An arginine with its long, positively charged side chain marks one edge of this site, which also holds small polar residues and a stretch of nonpolar surface. The target is an anti-sigma factor antagonist from a Leptospiraceae bacterium, and the binder is a 63-residue minibinder that meets it with two helices. Every complex here is a model, so each binding outcome is a prediction, not a measurement.

Target sequence: MKDEDLDFTTEERARHKVVKLKGKLILHNVEQFRKEFFELLDQDAKAVLFDLEDLKFVDSSGIGLLIQLQRKMAAAGRDIVLMNLNDHVRQLFQVSGLDRVFKITTEDDLPE

Starting binder: PNFEGMTPEEIKAEILALYLQAFAEVAQLIRAAEKAGDKESAERLERLHARVLDAMIDYMENN

Predicted structure:
Amino acid sequence: MKDEDLDFTTEERARHKVVKLKGKLILHNVEQFRKEFFELLDQDAKAVLFDLEDLKFVDSSGIGLLIQLQRKMAAAGRDIVLMNLNDHVRQLFQVSGLDRVFKITTEDDLPE
Amino acid sequence: PNFEGMTPEEIKAEILALYLQAFAEVAQLIRAAEKAGDKESAERLERLHARVLDAMIDYMENN
């Protein structure tokens, strides 16, 4: 990804793909990320796990993107799971009720 | 937020923020109903919460 504020990497696991986000998911980069995410998405993966450990900030456009991705994956019978939310992002999700929309897990509970 | 000097993309982002604010306010009402043991209100509010989410998604898909 060619953006100064966001980088991401992927790792394939036996039954899921891990997408690690680093930096900020914000208005100016959400469309590029959406395009690149779907270009990299394997149709065989039953779940995509977003590792947000290094995601320092997300604005409304970033949240909207994550919601759109979750809905599109769910329509195909696939899961999006979020993990490693920092305290700021976790509080944001709890206040907004997004913890009712997304599966959120701890890193210790993930299968390979 | 004001719209002066904003690009179309920035305006869309502000509208999404308003949807998310409404979504969060309904979530707060659900929590209050649950704390009060008012299951009927909580269930009605859960349906409203889902409708706000659906409206936001529809906005994103059409704009």

Each step makes one or two swaps in the working design, the best binder so far, and compares the result with it.

## Step 1: E46M

Problem: What does E46M, in the binder's second helix, do?

Solution: Predicted binding is about the same, so the swap is dropped. Glu46 forms a salt bridge with target Arg100, which methionine only grazes. Binder Glu61 meanwhile pairs with target Arg71, so the lost bridge may be either dispensable or offset.

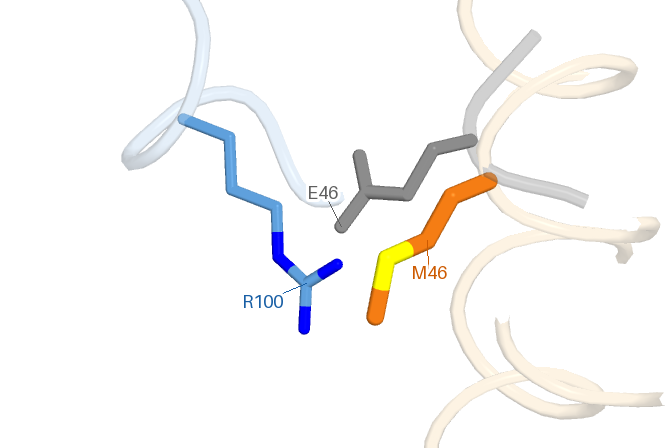
E46M beside target Arg100, with the old side chain gray, the new one orange and target residues blue. Throughout, dashed lines are the polar contacts of just the one model drawn; the text follows the consensus of the predictions, so the two can differ.

## Step 2: L16Q

Problem: How does L16Q fare in the first helix?

Solution: It weakens predicted binding and is dropped. Leu16 lightly touches target Ser60 and Ser61, while glutamine hydrogen-bonds to Ser61. That bond may not repay the loss of a nonpolar side chain.

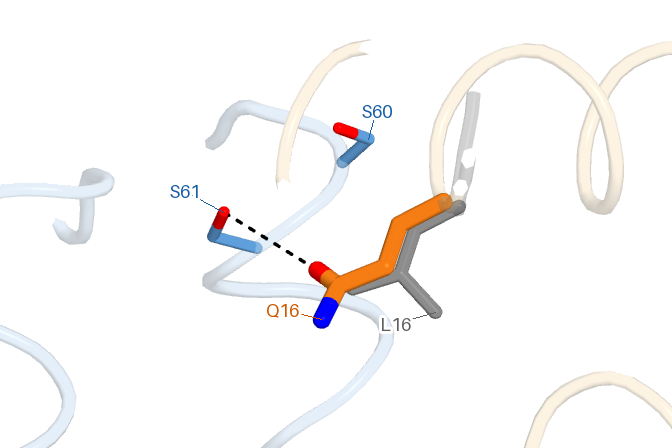
L16Q with target Ser60 and Ser61.

## Step 3: E9D

Problem: What follows from E9D, which shortens an acid in the first helix?

Solution: Predicted binding hardly moves, and Glu9 stays. Both acids only brush target Leu27, so little seems to depend on their length.

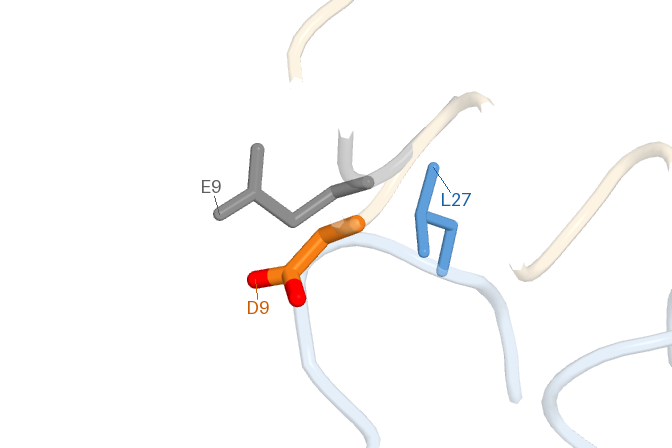
E9D near target Leu27.

## Step 4: L53K

Problem: What is the effect of L53K in the second helix?

Solution: Predicted binding is far weaker, and Leu53 stays. Leucine rests against target Ile67 and Val101; with lysine, the model finds no reliable placement. A charge is probably costly against this greasy surface.

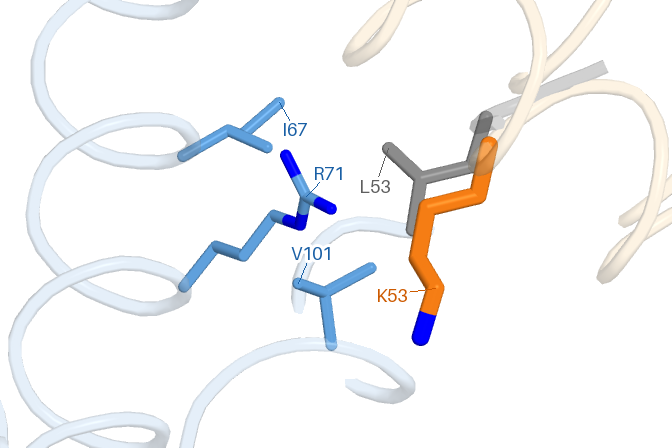
L53K with target Ile67, Arg71 and Val101.

## Step 5: A24Y and E46R

Problem: How do A24Y and E46R, one in each helix, fare together?

Solution: The pair makes predicted binding much weaker and is discarded. Ala24 sits against target Ser96 and Glu46 pairs with target Arg100, but the new complex is too uncertain to read. Crowding by tyrosine or repulsion between arginines could contribute; this step cannot separate them.

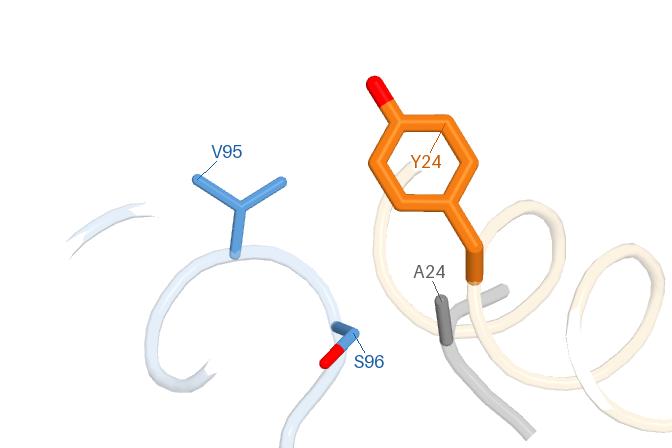
A24Y with target Val95 and Ser96.

## Step 6: A24Q

Problem: What does A24Q do on its own?

Solution: Predicted binding is weaker, so Ala24 remains. Alanine's methyl group fits against target Ser96, whereas the glutamine variant cannot be placed with confidence. Both larger replacements are consistent with limited room here.

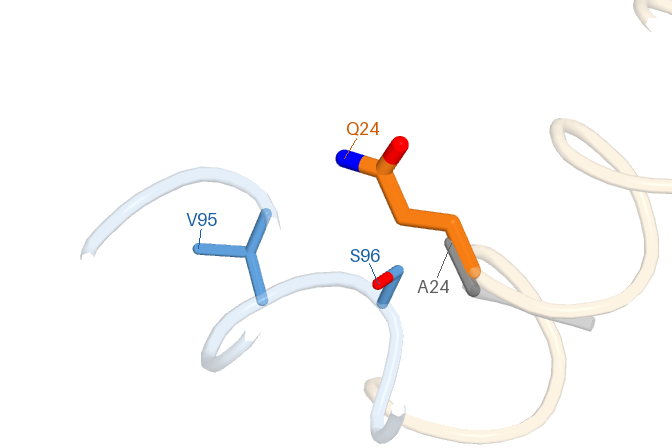
A24Q with target Val95 and Ser96.

## Step 7: R31N and M60L

Problem: What comes of R31N in the first helix with M60L in the second?

Solution: Predicted binding holds level, and neither is kept. Arg31 hydrogen-bonds to the backbone of target Gln94 but lies near the like-charged Arg100; asparagine loses both the bond and the repulsion. Leu60, like methionine, lies against target Gly64 and Gln68, and adds a backbone hydrogen bond to Gln68. Elsewhere, binder Gln28 bonds to the backbone of target Val95, and binder Met56 meets target Ile67. Gains and losses may cancel.

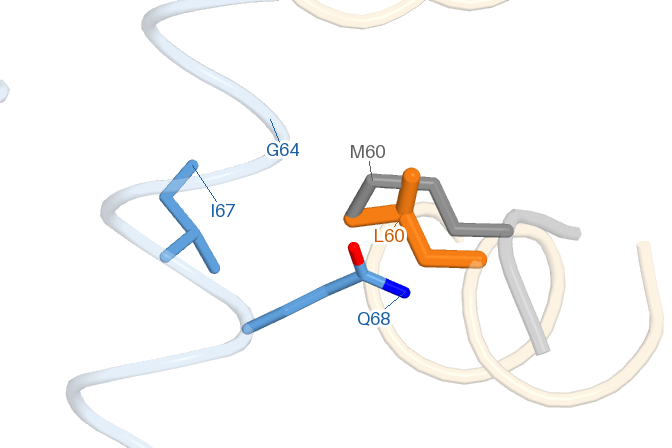
M60L with target Gly64, Ile67 and Gln68.

## Step 8: M60A

Problem: How does the same position respond to M60A?

Solution: Predicted binding becomes far weaker, and the swap is dropped. Met60 covers target Gly64 and Gln68, while alanine leaves the binder's placement uncertain. Glycine has no side chain, so the binder probably has to supply the bulk here.

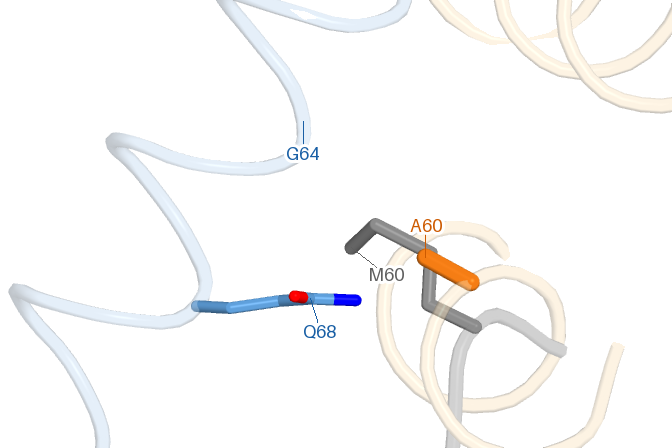
M60A with target Gly64 and Gln68.

## Step 9: I30V

Problem: What does I30V, in the first helix, change?

Solution: Predicted binding is essentially unchanged, and Ile30 stays. Isoleucine just reaches target Arg100, and the shorter valine makes no lasting contact. That touch appears to matter little.

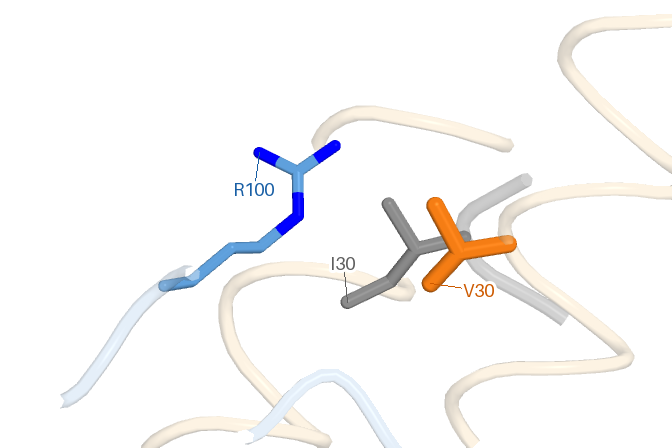
I30V near target Arg100.

## Step 10: H49W and M60I

Problem: What happens with H49W and M60I, both in the second helix?

Solution: Predicted binding is stronger, and both enter the working design. His49 rests on target Gly97 alone. Tryptophan also covers Leu98 and Val101 and hydrogen-bonds to the backbone of Ser96, as suits a broad ring with an NH donor. Ile60 keeps methionine's contacts with target Gly64 and Gln68.

Nearby packing shifts: binder Leu16 and Met56 settle onto target Ser60 and Ile67, while binder Phe23, Ala24 and Leu53 ease off target Val101, Ser96 and Ile67, respectively. Tryptophan's contacts are suggestive, but neither swap is tested alone.

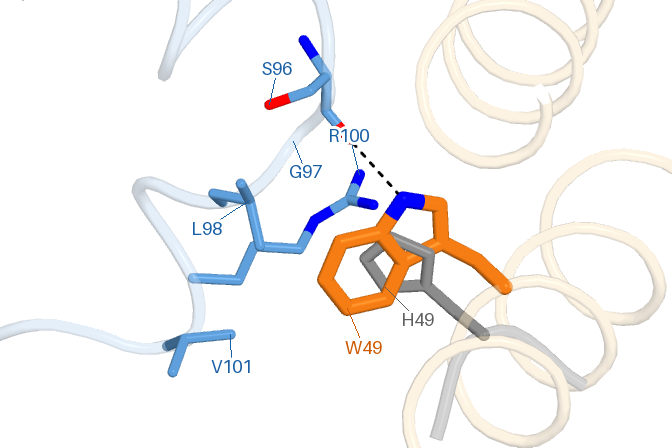
H49W with target Ser96, Gly97, Leu98, Arg100 and Val101.

## Step 11: A13N

Problem: What does A13N do in the first helix?

Solution: It strengthens predicted binding and is carried forward. Ala13 lies against target Leu27, and its backbone hydrogen-bonds to target Ser60. Asparagine keeps both contacts and adds hydrogen bonds to Ser60 and Ser61, including the latter's backbone. Its short amide, both donor and acceptor, seems well matched to these serines.

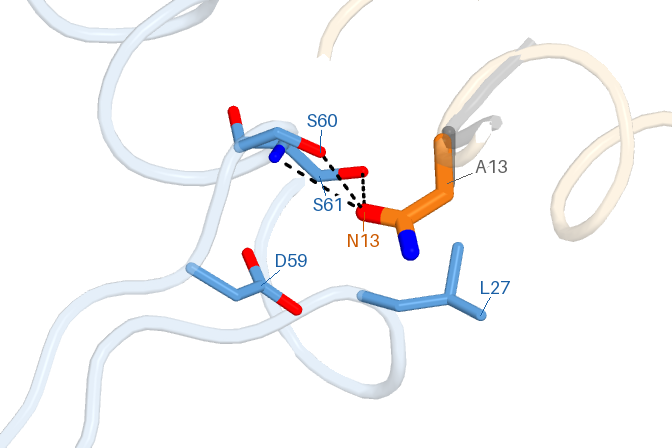
A13N with target Leu27, Asp59, Ser60 and Ser61.

## Step 12: F23L

Problem: How does F23L, further along that helix, fare?

Solution: Stronger binding is predicted, and Leu23 joins the working design. Phenylalanine presses on target Ser96 and Leu98, which leucine only skims. Binder Ile60 gains contact with target Ile67, while binder Ala24 loses contact with target Val95. These contacts do not clearly explain the gain, though leucine may leave more room for Trp49.

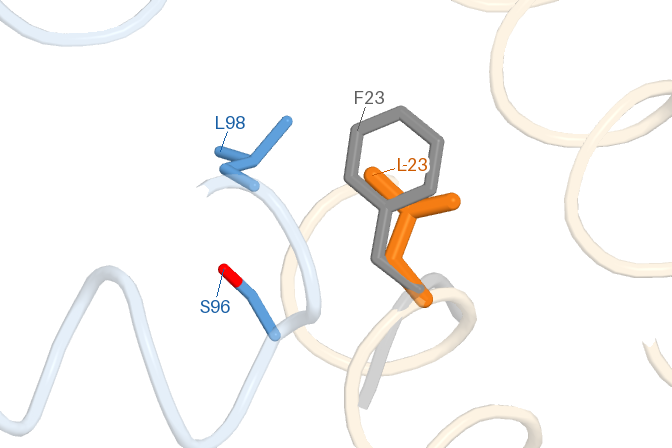
F23L with target Ser96 and Leu98.

## Step 13: L53Y

Problem: What results from L53Y in the second helix?

Solution: There is no clear change in predicted binding, and Leu53 stays. Leucine now only brushes target Leu98 and Val101, whereas tyrosine lies against both and Ile67. Binder Ala24 regains target Val95, but binder Met56 and Ile57 lose Ile67, so the ring may simply redistribute the packing.

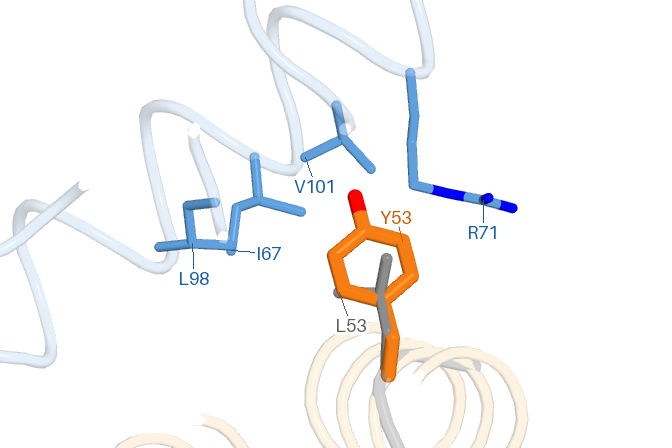
L53Y with target Ile67, Arg71, Leu98 and Val101.

## Step 14: E46R

Problem: What does E46R do alone in the current working design?

Solution: Predicted binding stays similar, and the swap is not kept. Glu46 by now scarcely reaches target Arg100, and arginine puts a like charge nearby at no evident cost. This points toward A24Y as the trouble in step 5, although the binder has since changed.

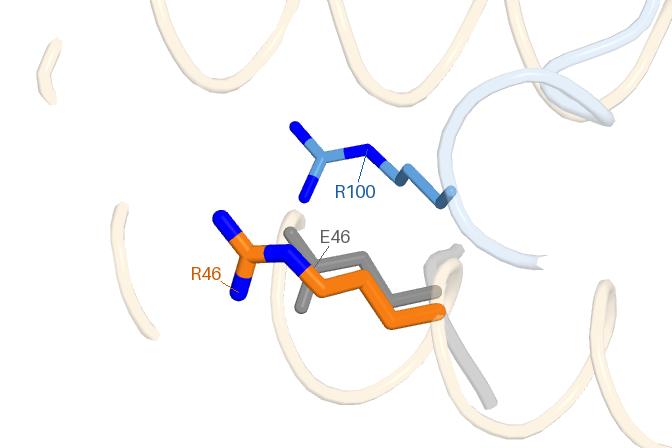
E46R beside target Arg100.

## Step 15: E40K and L53Y

Problem: How does E40K combine with L53Y in the second helix?

Solution: The pair leaves predicted binding where it was and is set aside. Neither Glu40 nor Lys40 keeps contact with the target. Tyr53 sits more fully than leucine on target Leu98 and Val101, and binder Ala24 again meets target Val95, without evident benefit.

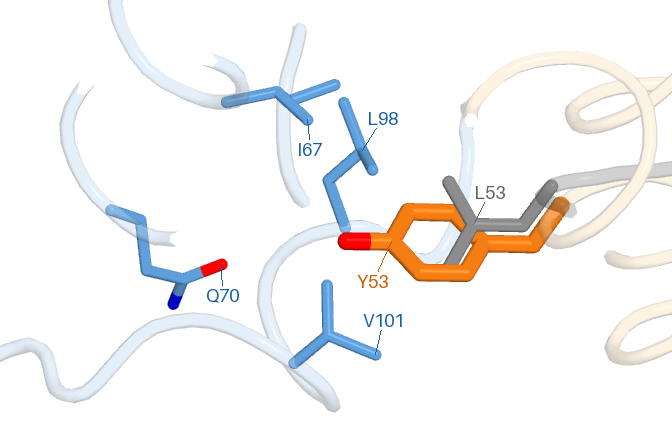
L53Y with target Ile67, Gln70, Leu98 and Val101.

## Step 16: E46S

Problem: What is the effect of E46S?

Solution: Predicted binding is again about equal, and Glu46 stays. Serine gives up glutamate's faint contact with target Arg100, which apparently contributes little.

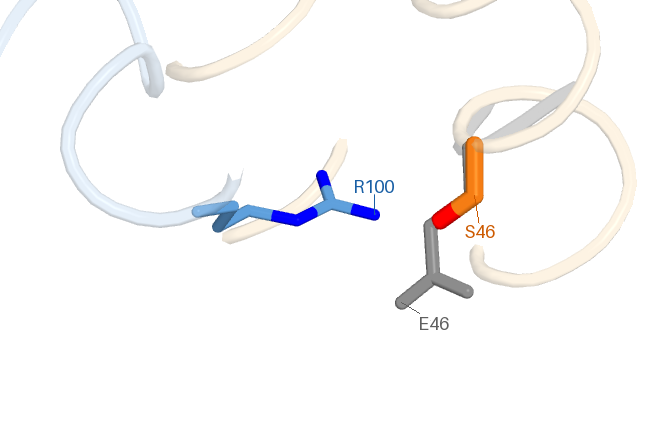
E46S near target Arg100.

## What the target wants

The best design comes from step 12 and carries A13N, F23L, H49W and M60I. Its modelled interface is confident, and its predicted binding is far stronger than the starting binder's.

Final binder: PNFEGMTPEEIKNEILALYLQALAEVAQLIRAAEKAGDKESAERLERLWARVLDAMIDYIENN

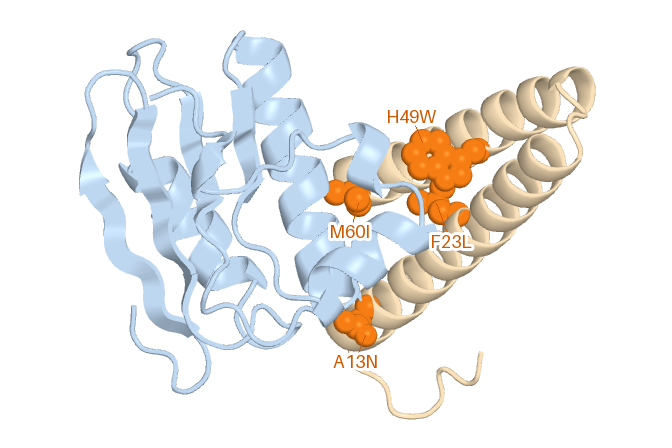
The final complex, with the target pale blue, the binder pale orange and side chains that differ from the start as orange spheres.

On the binder's first helix, the predictions favor a short amide at position 13 to bond with target Ser60 and Ser61, leucine at 16, alanine at 24, and leucine over phenylalanine at 23. Binder Leu20, never varied, covers target Ser60 and Ile63, and binder Arg31 bonds to the backbone of target Gln94.

On the second helix, they favor tryptophan at 49 over target Gly97, Leu98 and Val101, together with a bulky aliphatic residue at 60 over target Gly64, Ile67 and Gln68. Position 53 accepts leucine or tyrosine. Binder Met56 and Ile57 also cover target Ile67, and binder Glu61 pairs with target Arg71, though none is tested directly.

The swaps tried at 9, 30, 40 and 46 suggest latitude there, so a salt bridge to target Arg100 appears optional. The predictions argue against glutamine at 16, larger side chains at 24, lysine at 53 and a residue as small as alanine at 60.